The starting design is a 126-residue nanobody (VHH) that the model cannot place with confidence on its target, a MerR regulatory family protein from Bacillota. The target sequence may cover just one domain.

Target: MYTIGQVARFLGVSRDTLKFYEEKGLVKPVQDKENGYRRYSLFDIDDVLTVNFYREIDVEIKQIQKLKNHGNLEEIESLLDKQEKK

Starting design: EVQLVESGGGLVQPGGSLRLSCAASGFNFFLYGMSWVRQAPGKGLEWIGRIGPDGFTIYNPSLKSLVTISRDNSKNTLYLQMNSLRAEDTATYYCARREGFFARVSPNNIGGLDYWGQGTTVTVSS

The two are predicted to dock like this:
Amino acid sequence: MYTIGQVARFLGVSRDTLKFYEEKGLVKPVQDKENGYRRYSLFDIDDVLTVNFYREIDVEIKQIQKLKNHGNLEEIESLLDKQEKK
Amino acid sequence: EVQLVESGGGLVQPGGSLRLSCAASGFNFFLYGMSWVRQAPGKGLEWIGRIGPDGFTIYNPSLKSLVTISRDNSKNTLYLQMNSLRAEDTATYYCARREGFFARVSPNNIGGLDYWGQGTTVTVSS
Repeated sequence: MYTIGQVARFLGVSRDTLKFYEEKGLVKPVQDKENGYRRYSLFDIDDVLTVNFYREIDVEIKQIQKLKNHGNLEEIESLLDKQEKK
Repeated sequence: EVQLVESGGGLVQPGGSLRLSCAASGFNFFLYGMSWVRQAPGKGLEWIGRIGPDGFTIYNPSLKSLVTISRDNSKNTLYLQMNSLRAEDTATYYCARREGFFARVSPNNIGGLDYWGQGTTVTVSS
């Protein structure tokens, strides 16, 4: 399990970015029962990296949230078919 | 239509190595997470590991030292490298496409895999 600071350093993102992703429901780290600190698993780190990947190809946050809830990439494939490079 | 075709299986001696391939077609491979799953004779499905669209890998802890998953998006191909093979690694090995990247219940859940290959059989025999 990893702290938010460790994840921020490992991934080269701000802690505010990680908190933003949590607020948007894109990542759900476990809160430590003793101190309330966020603990990231390898799967939570994978979720952060995947969100970053889609943002880098200009997928909007609300579209990424939709993938979280419905689990279907076909909308993103359609969007990329309409764009020059991604 | 989505197709996943595994290859590279066969007979291998204990202690040997083998690389399996999974050729993907009919979808934008680079957007999808992929998984390897195996089924030994008479047993249930066992998750081997996953690789995200960005290349980040997560492995079944019991197999972590024996396997490496990689992908080549330019060739639409997923790979499984297996080393130090044992008789208990005899199984049919499947590649599978992840339906979505958030659709999971637990870290080792094989749920959310929407398309599966036909499998390739690996036999480890002395």

Nothing here has been assayed: all structures and effects on binding are model predictions. Residues are numbered sequentially along each chain, not by an antibody scheme. Each candidate is made from, and compared with, the best design so far, called the incumbent.

The first candidate changes Asn28 to Arg in the binder's CDR1. Without a reliable starting pose, the asparagine has no contacts to assign. After this mutation, the binder is predicted to bind far tighter, and the candidate becomes the incumbent. Arg28 forms salt bridges with target Asp81 and Glu84, lies against Glu77 and Leu80, and has a backbone hydrogen bond to Glu77. A long, positive side chain probably anchors the loop on this acidic helix.

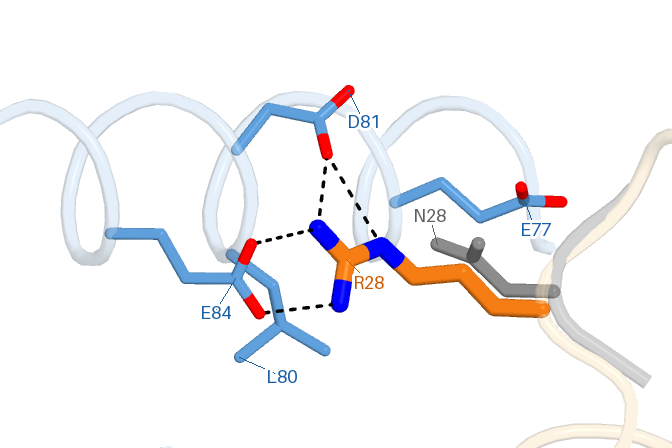
Binder Asn28 (gray) to Arg (orange), with target Glu77, Leu80, Asp81 and Glu84 in blue. Here and below, any dashes link polar atoms that lie close in one sampled model; some don't hold up in repeat predictions, and the text doesn't count them.

Next door, binder Phe27, which only grazes target Glu77, goes to Ser. In the calculations, this appears to compromise binding, and Phe27 stays. Serine grazes Glu77 too, while binder Trp47 replaces Arg50 against target Phe43. The local contacts do not explain the loss; the ring may support the shape of CDR1.

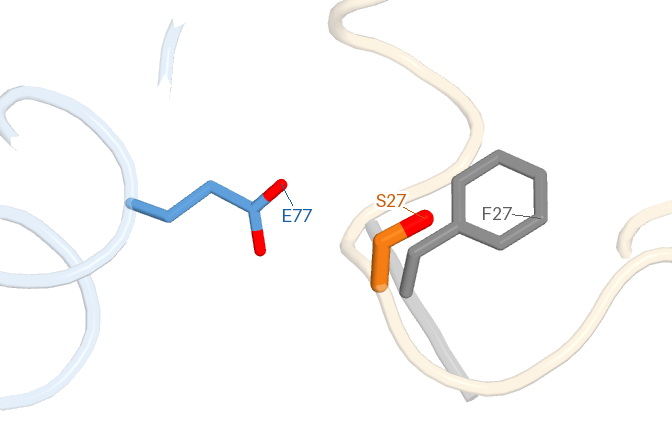
Binder Phe27 to Ser, with target Glu77.

In the binder's CDR2, Gly52 to Asn alters a residue in marginal contact with target Asp46. Per the model, this probably lowers affinity sharply, so the glycine is kept. The complex no longer has a dependable pose. There may be too little room for a side chain here, or the loop may need glycine's backbone freedom.

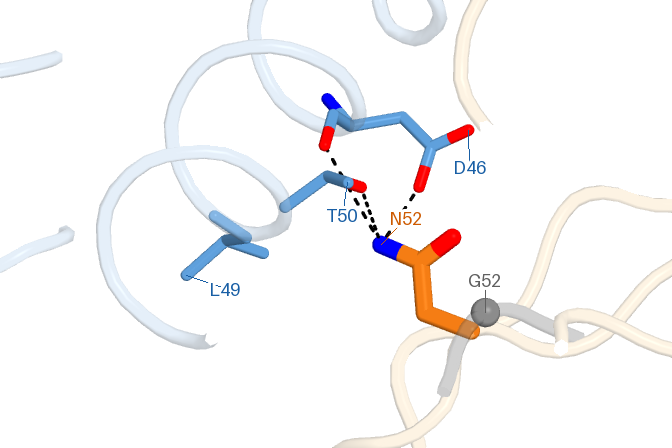
Binder Gly52 to Asn, with target Asp46, Leu49 and Thr50.

Binder Leu31, in CDR1, has a backbone hydrogen bond to target Tyr54 and nestles against Ile76, Glu77 and Leu80. The variant Leu31 to Phe has lower predicted affinity than the incumbent and is dropped. Phenylalanine keeps the other contacts but loses Ile76, suggesting that a broad, rigid ring fits this surface less well.

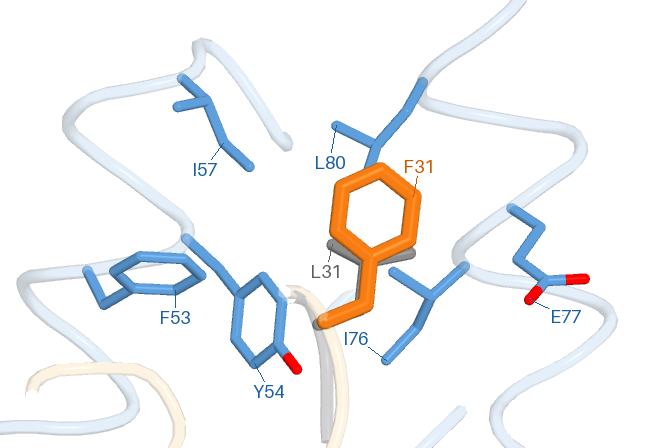
Binder Leu31 to Phe, with target Tyr54, Ile76, Glu77 and Leu80.

Leu31 to Met replaces the same binder leucine, with the same neighbours. Given methionine, the binder is expected to bind the target worse, and Leu31 remains. All the leucine's contacts survive, so they cannot account for the result. A flexible, unbranched chain may cost more to hold in place.

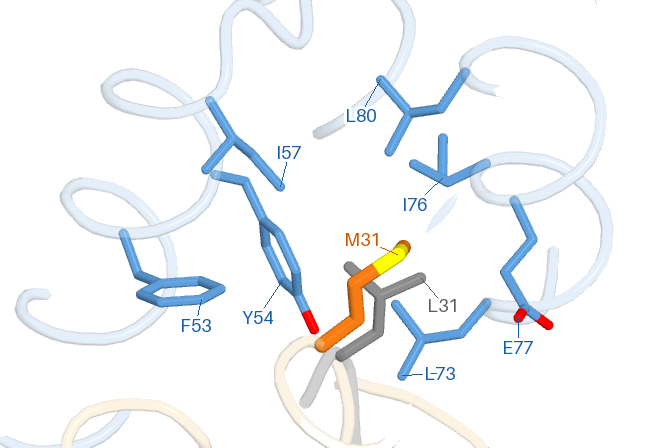
Binder Leu31 to Met, with target Tyr54, Leu73, Ile76, Glu77 and Leu80.

Asp54 to Val changes a binder CDR2 residue that sits close to target Asp46. Our calculations indicate that this favors complex formation, and Val54 joins Arg28 in the incumbent. Valine rests on target Leu49 and Phe53, and binder Phe56 gains contact with target Leu42. The mutation probably both relieves repulsion between negative charges and supplies a nonpolar partner for a hydrophobic patch.

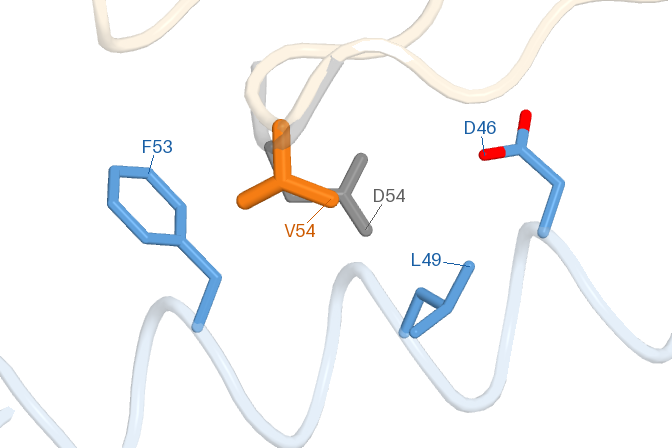
Binder Asp54 to Val, with target Asp46, Leu49 and Phe53.

In CDR3, binder Phe102 lies against target Leu26, Leu67 and Lys68. After Phe102 to Met, the binder is predicted to bind about as before, and the incumbent stands. Methionine retains only Lys68, which suggests that the ring's other contacts contribute little.

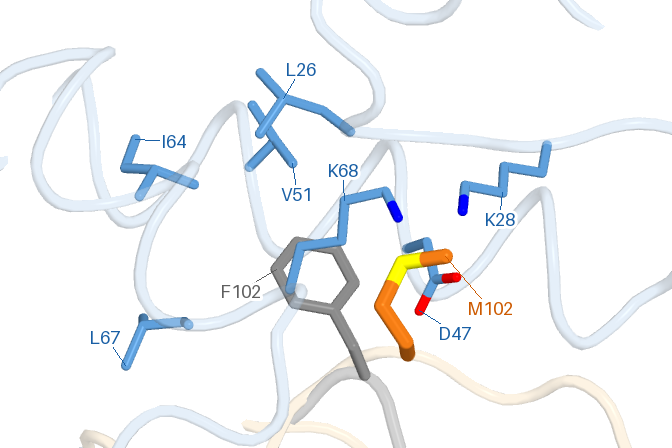
Binder Phe102 to Met, with target Leu26, Leu67 and Lys68.

Val54 to Tyr revisits the binder position now resting on target Leu49 and Phe53. As modelled, it appears to compromise binding, so valine is retained. Tyrosine touches the same residues, while the salt bridge from binder Arg104 to target Asp47 disappears. The patch may suit a small nonpolar side chain better than a bulky ring with a polar tip.

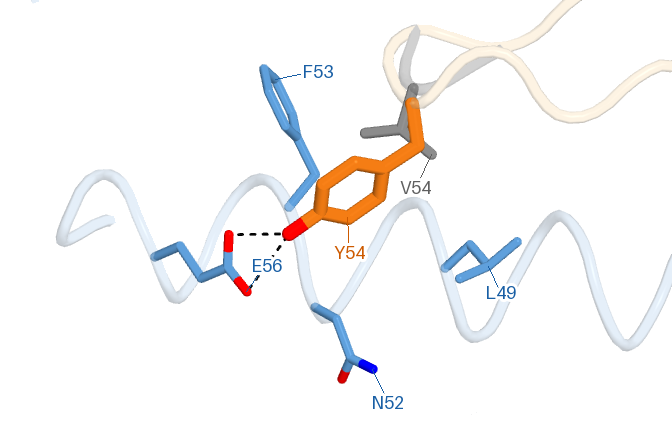
Binder Val54 to Tyr, with target Leu49, Asn52, Phe53 and Glu56.

Val105 to Leu lengthens a binder CDR3 side chain that just brushes target Phe43. Per the model, this probably leaves affinity about the same, and it is not carried forward. Leucine also only brushes Phe43, as might be expected at the rim of the interface.

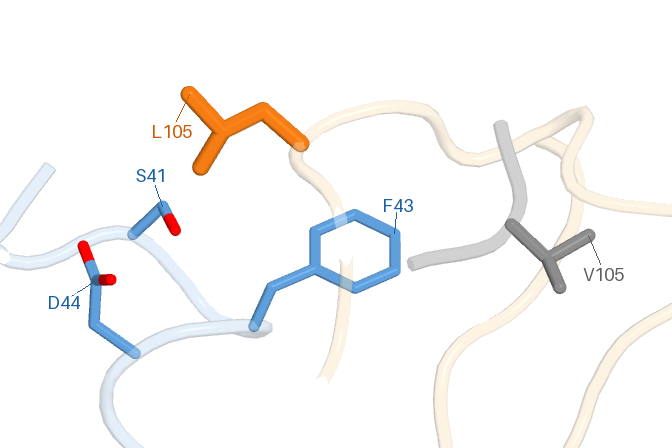
Binder Val105 to Leu, with the old binder laid onto the new pose beside target Ser41, Phe43 and Asp44.

Binder Ile58, in CDR2, sits against target Leu42 and Phe43. The variant Ile58 to Thr has far lower predicted affinity than the incumbent and is discarded. Threonine still reaches both residues. Elsewhere, binder Leu31 picks up target Phe53, and binder Arg104 loses its salt bridge to target Asp47. The likeliest reason for the drop is that a smaller side chain bearing a hydroxyl covers this greasy surface poorly.

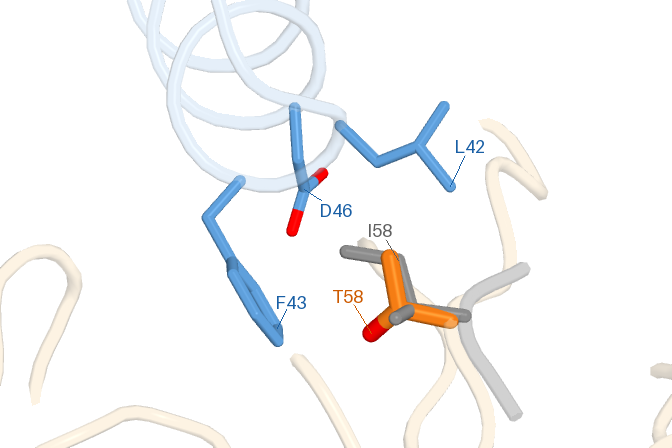
Binder Ile58 to Thr, with target Leu42, Phe43 and Asp46.

In the incumbent's CDR3, Arg104 forms salt bridges with target Asp44 and Asp47. If the binder is given Arg104 to Ala, it is expected to bind much the same, and the incumbent keeps its arginine. Alanine makes no lasting target contact. These salt bridges seem to add little, perhaps because water competes for the charges. That also makes the lost Asp47 bridge an unlikely explanation for the Val54 to Tyr and Ile58 to Thr results.

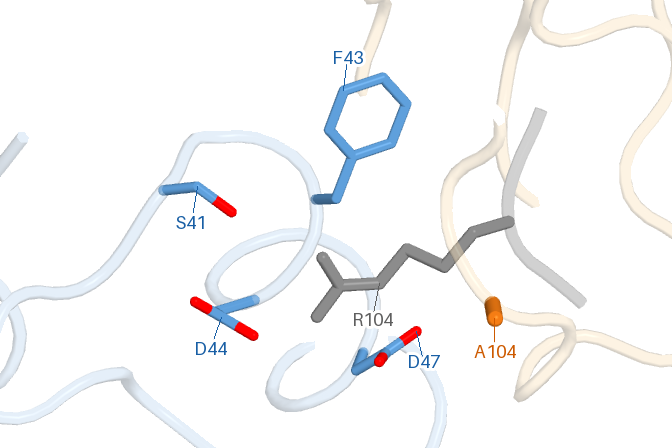
Binder Arg104 to Ala, with target Ser41, Phe43, Asp44 and Asp47.

Tyr32 to Lys replaces a binder CDR1 ring that lies against target Leu73 and Glu77 and hydrogen bonds to the latter. Our calculations indicate that this disfavors complex formation, so Tyr32 stays. Lysine holds only Leu73. Binder Arg28 also loses its backbone hydrogen bond to target Glu77 and its salt bridge to Glu84, and binder Arg97 loses its bridge to target Glu74. The tyrosine probably positions its neighbours in a way that a positive charge cannot, even beside an acidic helix.

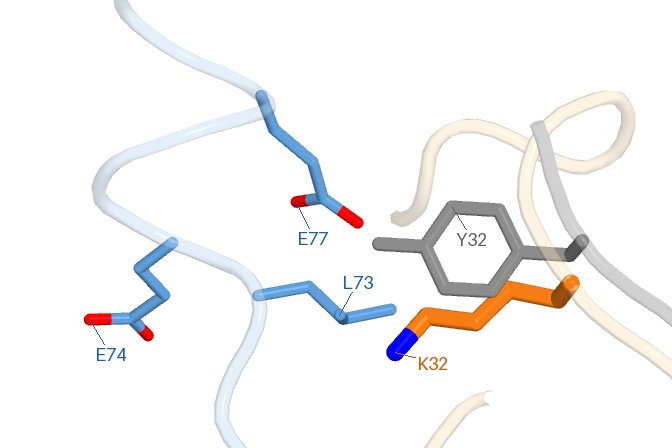
Binder Tyr32 to Lys, with target Leu73, Glu74 and Glu77.

Gly33 to Ala adds a methyl group at a binder CDR1 position with no consistent target contact. After this mutation, the binder is predicted to bind more loosely, and glycine is retained. Alanine does not engage the target either, so the cause may lie in loop shape or crowding within the binder.

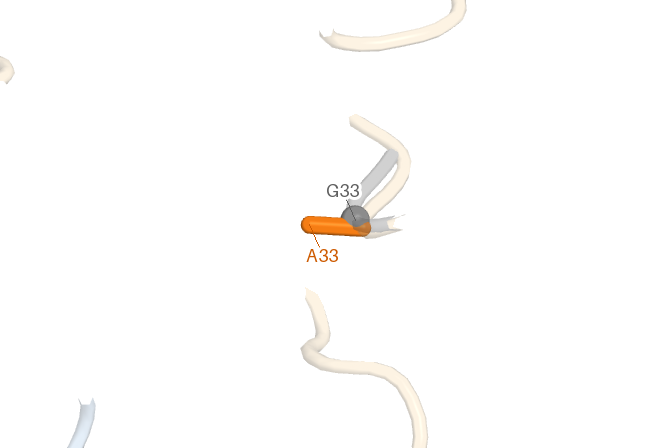
Binder Gly33 to Ala, with no target residue near enough to be drawn.

Arg98 to Tyr changes a binder CDR3 residue in glancing contact with target Asp46. In the calculations, this appears to boost binding, and Tyr98 enters the incumbent. Tyrosine only skims target Leu73, and binder Phe102 loses contact with target Lys68. These changes do not explain the gain, which might come from how CDR3 is held.

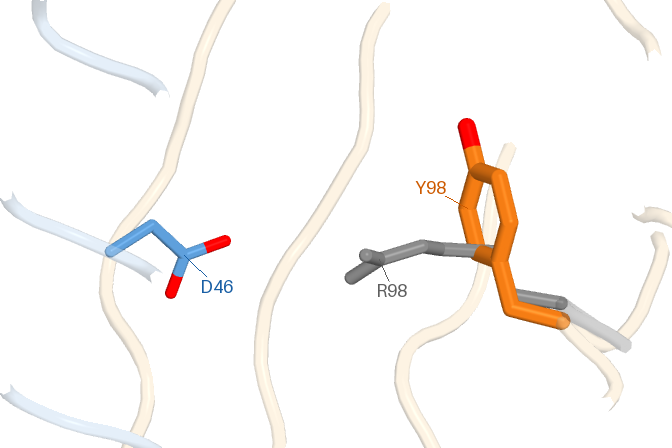
Binder Arg98 to Tyr, with target Asp46.

Binder Phe30, in CDR1, leans on target Phe53. Per the model, Phe30 to Asp probably lowers affinity, and the mutation is set aside. Aspartate hardly reaches Phe53, although binder Leu31 now contacts it. A short, charged side chain is presumably a poor substitute for a ring against this aromatic residue.

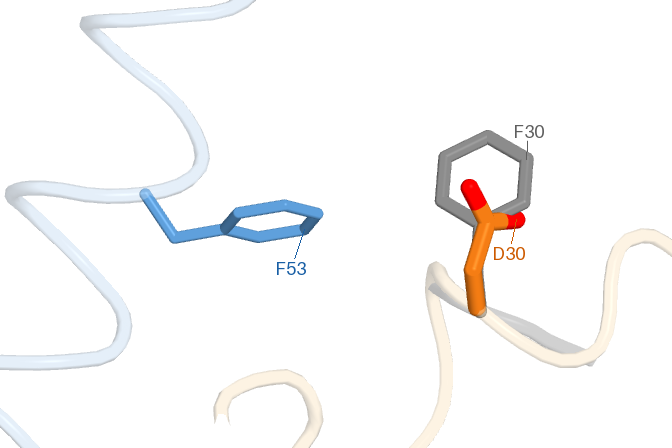
Binder Phe30 to Asp, with target Phe53.

Leu31 to Ile returns to a binder residue that, in the present incumbent, lies against target Glu77 and Leu80 and has its backbone hydrogen bond to Tyr54. The variant's predicted affinity is similar to the incumbent's, so leucine stays. Isoleucine keeps the hydrogen bond and shifts onto target Leu73 and Ile76. Taken with the Phe and Met candidates, this suggests that a compact, branched aliphatic shape matters more than the exact partners.

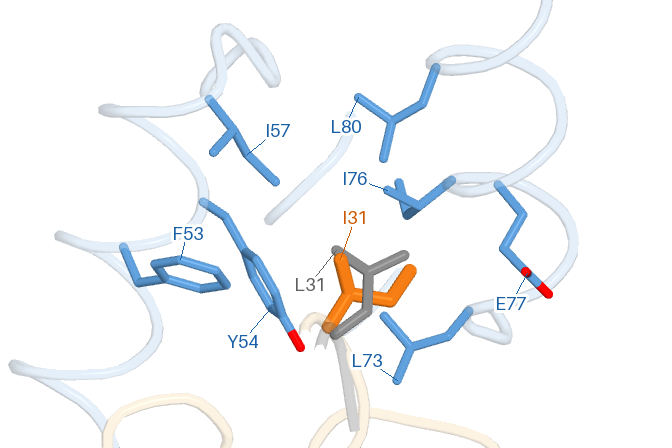
Binder Leu31 to Ile, with target Tyr54, Leu73, Ile76, Glu77 and Leu80.

The best design overall carries Asn28 to Arg, Asp54 to Val and Arg98 to Tyr. It is predicted to bind far better than the starting design, though confidence in its modelled interface is only moderate.

Final design: EVQLVESGGGLVQPGGSLRLSCAASGFRFFLYGMSWVRQAPGKGLEWIGRIGPVGFTIYNPSLKSLVTISRDNSKNTLYLQMNSLRAEDTATYYCARYEGFFARVSPNNIGGLDYWGQGTTVTVSS

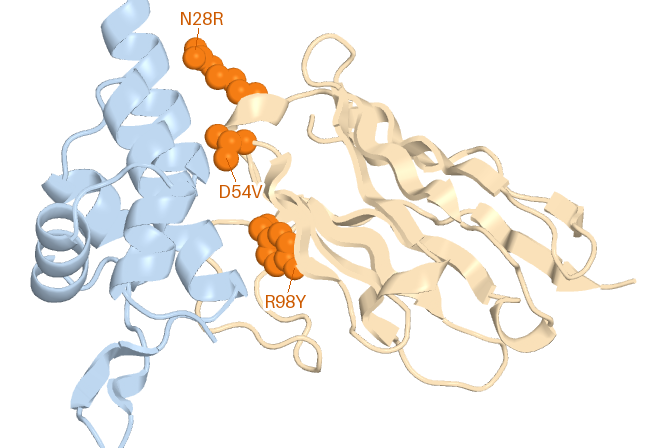
The whole final complex, with the target pale blue, the binder pale orange and the side chains that differ from the start as orange spheres.

The predictions favor a binder that serves both an acidic and a hydrophobic surface on this target. Along the acidic helix, they favor a long, positive side chain at binder position 28, where arginine reaches target Asp81 and Glu84 and gives the largest predicted gain. Beside it, they favor tyrosine at binder position 32, hydrogen bonded to target Glu77, and leucine or isoleucine at 31. On the hydrophobic face, they favor nonpolar partners: binder Ile58 on target Leu42 and Phe43, and binder Phe30 and the small Val54 on target Phe53. Tyrosine is preferred to arginine at binder position 98, for reasons that remain unclear.

Other contacts in the final model are untested by mutation. Binder Phe56 covers target Leu42, Ile45, Asp46 and Leu49, and binder Phe101 sits among target Thr50, Val51, Tyr54, Ile64, Leu67 and Lys68. Binder Arg50 and Arg97 form salt bridges with target Asp46 and Glu74, respectively.

On the binder, the predictions argue against the polar replacements tried at 30 and 58, an acid or a bulky ring at 54, Phe or Met at 31, and lysine at 32. They also favor keeping Phe27, Gly33 and especially Gly52, even though these make little or no contact with the target. The mutations tried at binder positions 102, 104 and 105 make little predicted difference, so a contact seen in the model, even a salt bridge, need not be one that carries the interface.